# Nanobody mutations against a HigA family antidote protein

A glutamate projecting from a helix near the target's N-terminus lay in the middle of the modelled site, ringed by the nanobody's CDR1 and CDR2. The target was an addiction module antidote protein of the HigA family from Oxalobacteraceae, possibly a single domain of it. Every structure and effect on binding described here came from computational prediction and scoring, with nothing measured.

Target sequence: MITMHPGEYLSEVYLEPLGMTQSDLAKRLQVDKSSVSRVISGKADLSAEMAVRLSNVFDLSAEAWMEMQATHSLMLARKSFAVVKLFRTQR

Starting nanobody (VHH): QVQLQESGGGLVQPGGSLRLSCAASGFTFSKAWMSWVRQAPGEGREWVSYILRSSGKTYYADSVKGRFTIARDNVKNTLYLLMDSLKSDDTAVYYCARLTPWNLKDFGNEEGVVWGQGTQVTVSS

Structure prediction before any mutation:
């Protein structure tokens, strides 16, 4: 399954088409530019607080931002599944 | 009038190579997120690869990573899929697709996706 990190979605769908810089976005969100930069680069997960702030600037709900982050995080976790099961599966 | 036309499919032996092309018309190709999707007989659609419009970054399903390369030529309005080291599991109809923001947010949401007619790739010894 293919997913996109919310930071890349933010950059591709909103920032680039609108000609908005990361600095412009940080001002609108009332956060440090470093917080925006880390989310866009994929170095930081998109937090619930950031999702709410983004929903006040753009036309995507906080819930949609969080769903995107969750889907991406789960995709990455499934690739690194190495835990030996403690119990028999019912499958 | 938006149209996507795939070509380059065919019969190939395991270990072989193919190059798929997708000619696009009726929209501004350079401003589109583009993808390849495949469907094997009796199976659902599998997202194979996509390429972003702004950064040009490419993404691949784990099943094809290292073997397939997506590329775009914004001058010729053409999307490519270069397939190397083909396996029998790669046998499918391959579709070119134009993505939407909804689709990028959730690849299970195909609302507004524009599809080509598909080209058959068969890998058989």
């Amino acid at each position: 399954m293919i997913t996109m990190h919310p930071g890349e979605y933010l950059s591709e769908v909103y920032l680039e088409p609108l000609g908005m810089t990361q600095s412009d976005l940080a001002k609108r969100l009332q956060v440090d530019k470093s917080s925006v930069s880390r989310v866009i680069s994929g170095k930081a997960d998109l937090s619930a607080e950031m999702a709410v702030r983004l929903s006040n600037v753009f036309d995507l709900s906080a819930e949609a931002w969080m769903e995107m982050q969750a889907t991406h995080s789960l995709m990455l976790a499934r690739k690194s599944f190495a835990v030996v099961k403690l119990f028999r599966t019912q499958r | 009038q938006v149209q996507l036309q795939e070509s380059g499919g065919g019969l190939v032996q395991p270990g072989g190579s193919l190059r798929l092309s997708c000619a696009a018309s009726g929209f501004t190709f350079s401003k589109a997120w583009m993808s390849w999707v495949r469907q094997a007989p009796g199976e659902g659609r599998e997202w194979v690869s996509y390429i972003l419009r702004s950064s040009g970054k490419t993404y691949y399903a784990d099943s094809v990573k290292g073997r397939f390369t997506i590329a775009r030529d914004n001058v010729k309005n053409t999307l490519y899929l270069l397939m190397d080291s083909l396996k029998s599991d790669d046998t499918a109809v391959y579709y070119c697709a134009r993505l939407t923001p909804w689709n990028l947010k959730d690849f299970g949401n195909e609302e507004g996706v524009v599809w080509g007619q598909g080209t058959q790739v068969t890998v058989s010894s």

Numbering ran sequentially along each chain, without an antibody scheme. That glutamate, target E12, initially hydrogen-bonded to binder W33 and to the backbone of binder residues 53 to 55. Around it, the target offered acidic E8 and E16, a loop carrying I2, T3 and M4, and a largely nonpolar surface of Y9, V13, L60 and M68.

## R53->V

The CDR2 mutation R53->V ranked about level with the start and was not kept. Valine preserved the backbone hydrogen bond to target E12 but gave up arginine's salt bridge to target E16, while binder S55 lost its side-chain bond to E12. Neither lost interaction appeared essential.

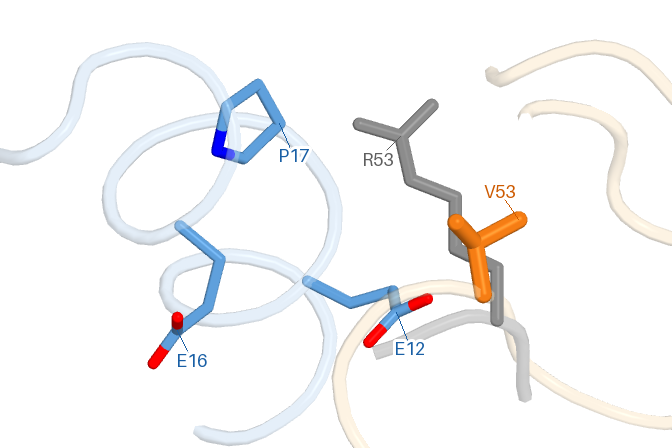
R53->V beside target E12, E16 and P17, with the old side chain gray, the new one orange and target residues blue. The close-ups each come from a single predicted structure, whose polar contacts are dashed; the text follows the consensus of the predictions, so the two can differ.

## P101->V/F107->W

P101->V/F107->W, both in CDR3, was a predicted loss. Proline had rested against target V13, its backbone bonded to target Y9, and phenylalanine had covered target I2 and T3. The mutant could not be placed reliably; a looser loop or an oversized indole might have been responsible.

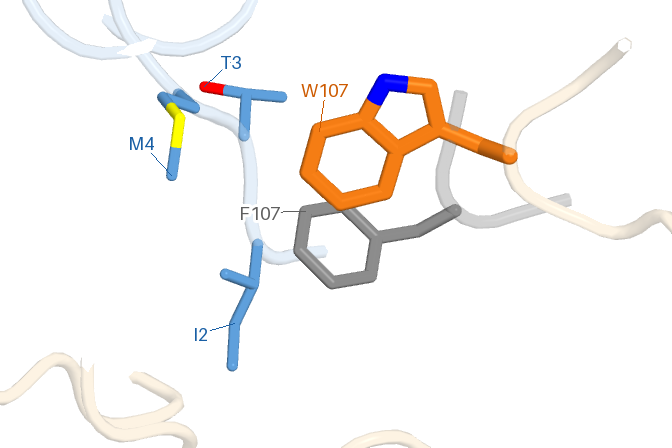
F107->W laid onto the earlier pose, with target I2, T3 and M4.

## Y50->R/L52->V

The CDR2 pair Y50->R/L52->V was inferior by the score, so the start remained the working design. Tyrosine had contacted target I2, M4 and the T3 backbone, while leucine lay against target M4, E8 and E12. No dependable pose emerged, and the added charge could not be separated from the shortened side chain as a cause.

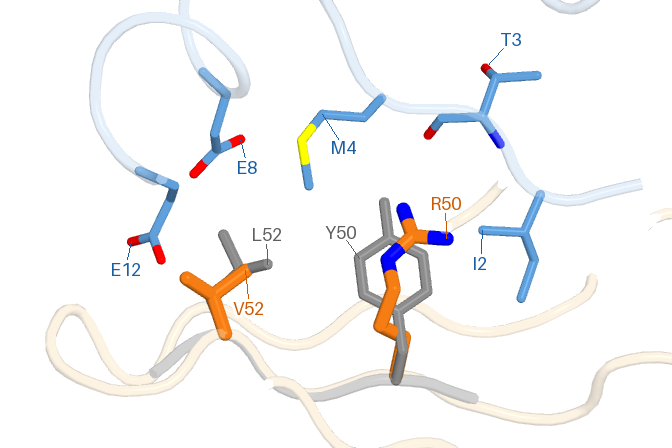
Y50->R/L52->V superimposed on the earlier pose, with target I2, T3, M4, E8 and E12.

## R53->V/F107->H

R53->V/F107->H was predicted to strengthen binding and became the working design. Valine again kept only the backbone bond to target E12. Histidine replaced phenylalanine's packing on target I2 and T3 with a hydrogen bond to the I2 backbone. Binder Y59 gained contact with target I2 and M4, although binder Y50 lost its bond to target T3, and binder S55 its side-chain bond to E12.

Since R53->V alone had been neutral, histidine probably supplied the gain, its polar ring suiting the loop's accessible backbone.

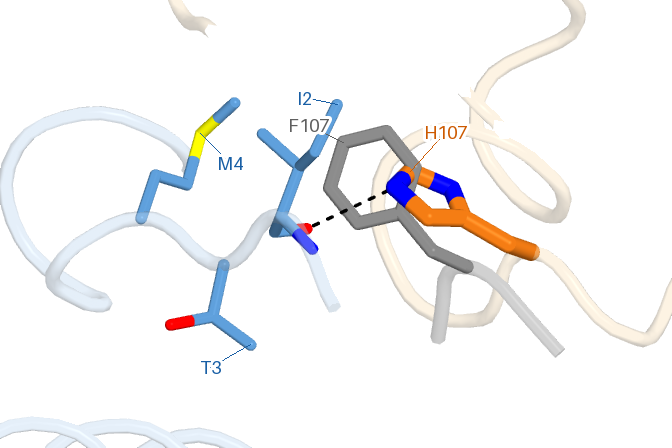
F107->H with target I2, T3 and M4.

## L52->K

L52->K ranked far worse than the new working design. Leucine had fitted against target M4, E8 and E12, whereas lysine yielded no trustworthy pose. Despite the nearby acids, this spot seemed to need nonpolar packing against methionine and the glutamates' carbon stems.

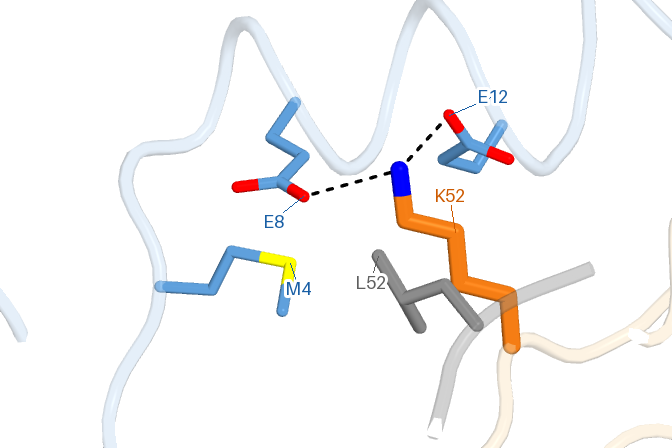
L52->K among target M4, E8 and E12.

## L52->E/S54->K

L52->E/S54->K was expected to reduce affinity sharply. Besides replacing the leucine that met target M4, E8 and E12, it removed a CDR2 serine that touched target E16 and bonded to E12 through its backbone. The new contacts were uncertain. Repulsion at position 52 was plausible, but this pair did not isolate it.

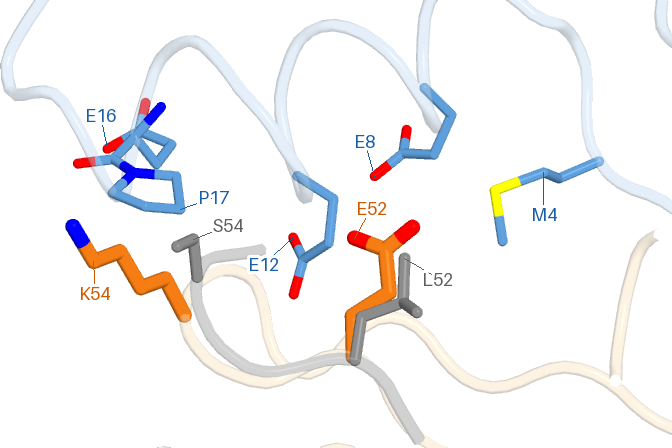
L52->E/S54->K laid onto the earlier pose, with target M4, E8, E12, E16 and P17.

## Y50->D

Y50->D produced a large predicted loss. Tyrosine had leaned on target I2 and M4, and the mutant had no reliable placement. Short, charged aspartate was probably a poor partner for these greasy side chains, being costly to remove from water.

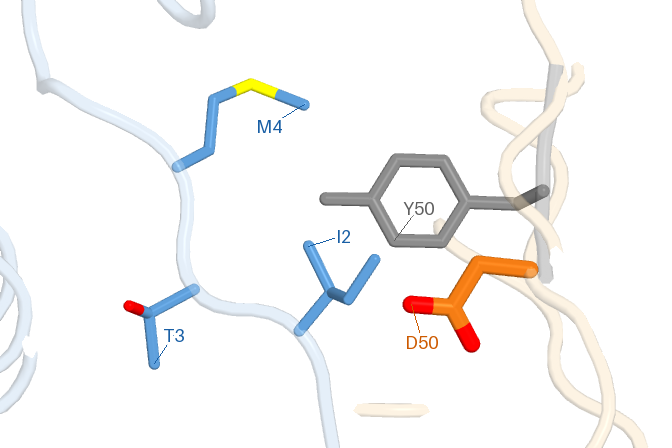
Y50->D near target I2, T3 and M4.

## L52->F

By the score, L52->F was far inferior. Leucine's packing on target M4, E8 and E12 gave way to an uncertain pose. Phenylalanine is also hydrophobic, so size and shape apparently mattered too: a rigid ring may not have fitted the space.

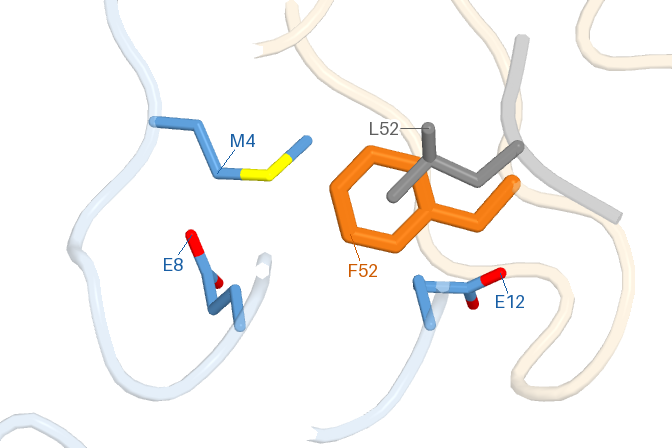
L52->F with target M4, E8 and E12.

## L52->E

L52->E alone was predicted to weaken binding greatly, without any change at binder position 54. No convincing complex was modelled. In leucine's place, a carboxylate would have faced target E8 and E12, likely adding repulsion while sacrificing packing on target M4.

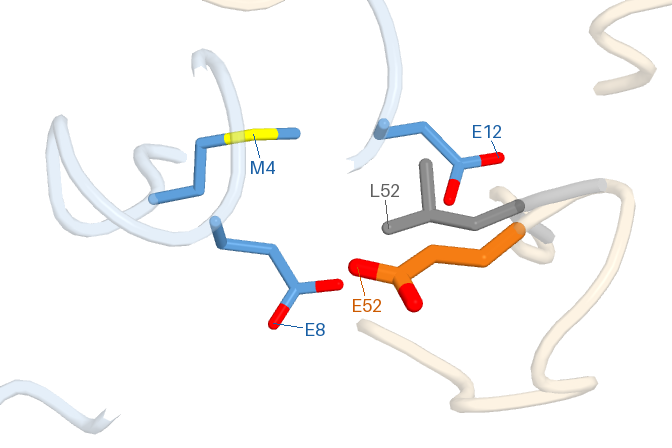
L52->E superimposed on the earlier pose, with target M4, E8 and E12.

## S54->Y

S54->Y was a predicted gain and joined the working design. Serine had packed only against target E16. Tyrosine retained the backbone bond to target E12 and spread across target E12, E16 and P17. Its broad ring presumably covered more of the helix without disturbing the CDR2 backbone.

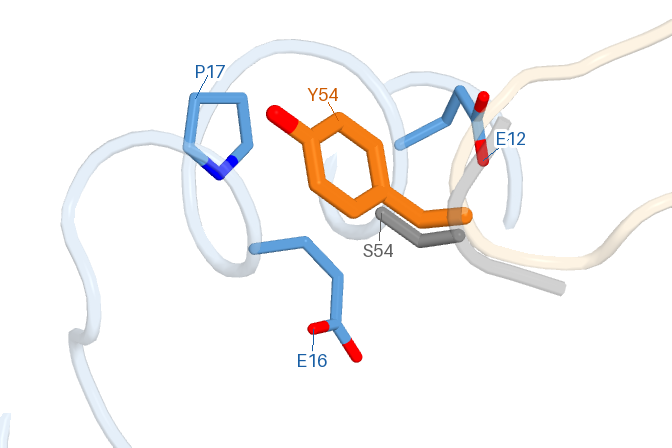
S54->Y alongside target E12, E16 and P17.

## Y54->M/P101->D

Y54->M/P101->D ranked far worse. Methionine reproduced tyrosine's contacts with target E12, E16 and P17, and aspartate kept proline's with target Y9 and V13, so the contacts did not explain the result. Lost proline rigidity or an extra acid near an acidic helix remained untested possibilities.

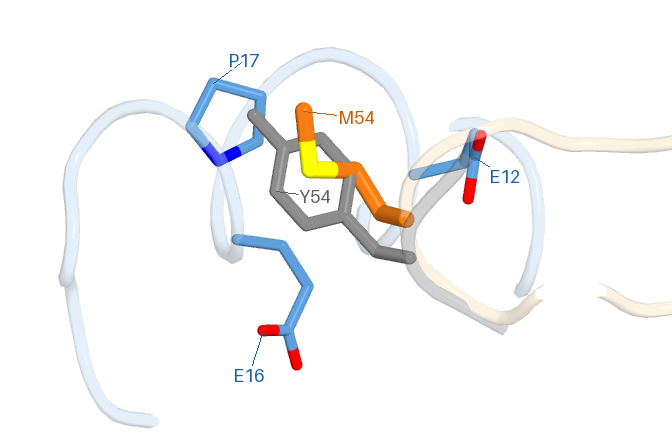
Y54->M with target E12, E16 and P17.

## L52->R

A steep drop in affinity was expected from L52->R. Where leucine had nestled against target M4, E8 and E12, arginine gave no credible pose. As with lysine, complementary charge apparently could not replace a close nonpolar fit.

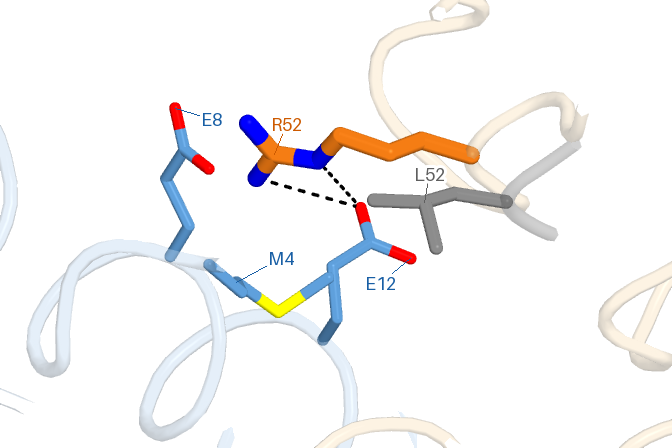
L52->R among target M4, E8 and E12.

## Y54->N/K105->S

Y54->N/K105->S was far inferior by the score. Tyrosine had covered target E12, E16 and P17, while the CDR3 lysine stretched along target Y9, L60, A64 and M68. The mutant's placement was unresolved. Both shorter side chains probably offered less packing surface, though their shares of the loss were unknown.

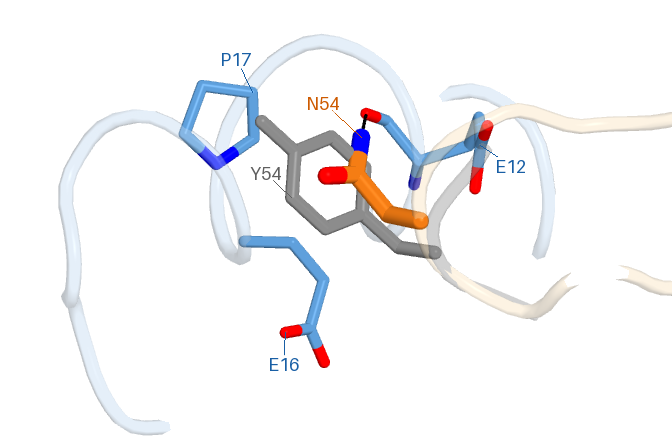
Y54->N beside target E12, E16 and P17.

## Y50->I/W102->I

Y50->I/W102->I was expected to enhance affinity, and both mutations were carried forward. Binder I50 kept tyrosine's contact with target I2 but not M4. In CDR3, tryptophan had rested on target L60, whereas isoleucine only grazed target Y9. Binder Y59 also lost its hydrogen bond to target E8. These sparser contacts did not account for the gain, and neither mutation was tested alone.

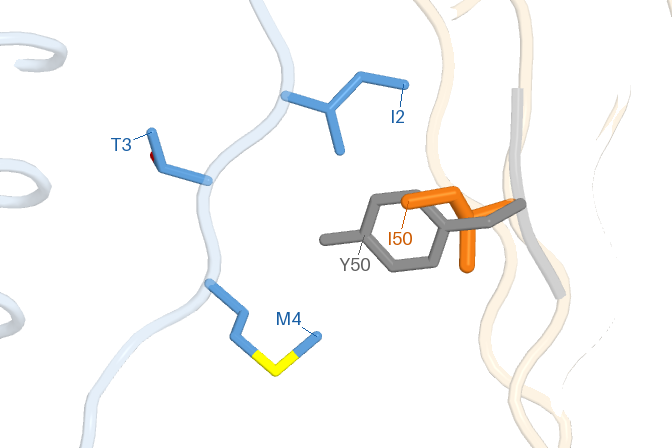
Y50->I with target I2, T3 and M4.

## L52->Y/S55->D

L52->Y/S55->D brought a large predicted loss. Leucine had met target M4, E8 and E12, and the CDR2 serine had bonded to E8 and, through its backbone, E12. With no dependable mutant pose, crowding by the ring and repulsion between acids were both only inferences.

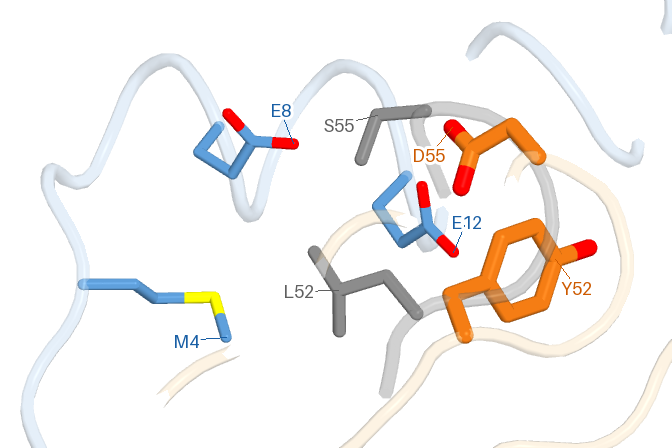
L52->Y/S55->D laid onto the earlier pose, with target M4, E8 and E12.

## Y59->K

Y59->K in CDR2 left the ranking essentially unchanged and was not adopted. Lysine maintained tyrosine's packing on target I2 and M4, adding a hydrogen bond to the target T3 backbone and a salt bridge to target E8. Binder S55 lost its bond to E8, which, with the cost of desolvating lysine, may have offset those additions.

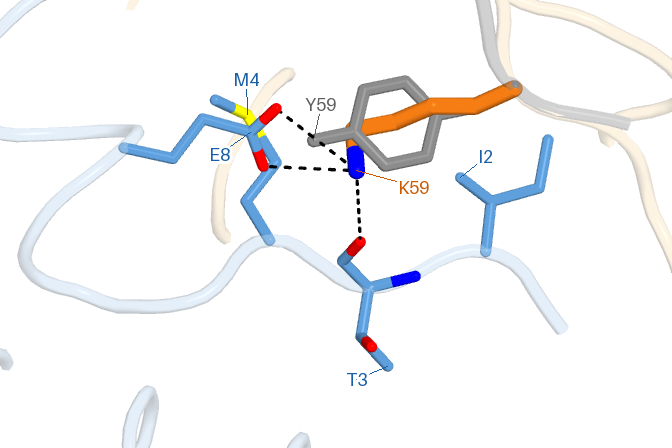
Y59->K near target I2, T3, M4 and E8.

## Y50->I/R53->V/S54->Y/W102->I/F107->H

The best design overall combined these mutations and ranked far better than the start, although its interface was predicted with only moderate confidence.

Final sequence: QVQLQESGGGLVQPGGSLRLSCAASGFTFSKAWMSWVRQAPGEGREWVSIILVYSGKTYYADSVKGRFTIARDNVKNTLYLLMDSLKSDDTAVYYCARLTPINLKDHGNEEGVVWGQGTQVTVSS

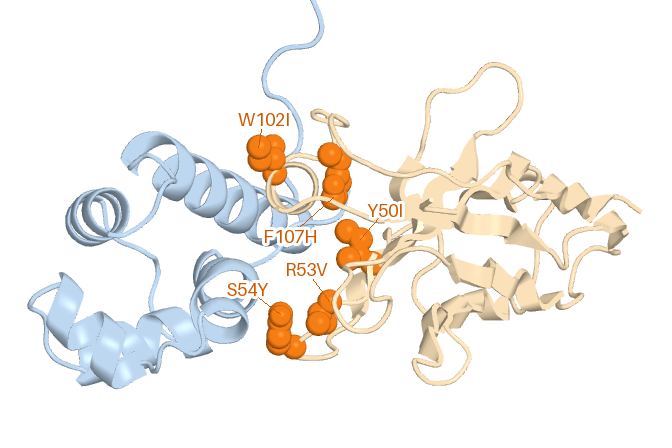
The whole final complex, with the target pale blue, the binder pale orange and side chains differing from the start as orange spheres.

## What the predictions favored

The predictions favored a binder built around target E12, held by binder W33 and the backbone of positions 53 to 55, with leucine at 52 against target M4, E8 and E12. Tyrosine suited binder position 54, reaching target P17, while position 53 did not need arginine.

At the target's I2 to M4 loop, they favored an uncharged, hydrophobic side chain at binder position 50 and a hydrogen-bonding histidine at 107, with either tyrosine or lysine at 59. The better designs also retained binder P101, L104 and K105 over the surface around target Y9, though none was probed alone.

The clearest things to avoid were charge or an aromatic ring at binder position 52 and aspartate at 50. Salt bridges to target E8 or E16 brought no evident predicted benefit, suggesting that this acidic site rewarded close fit and backbone hydrogen bonds more than added positive charge.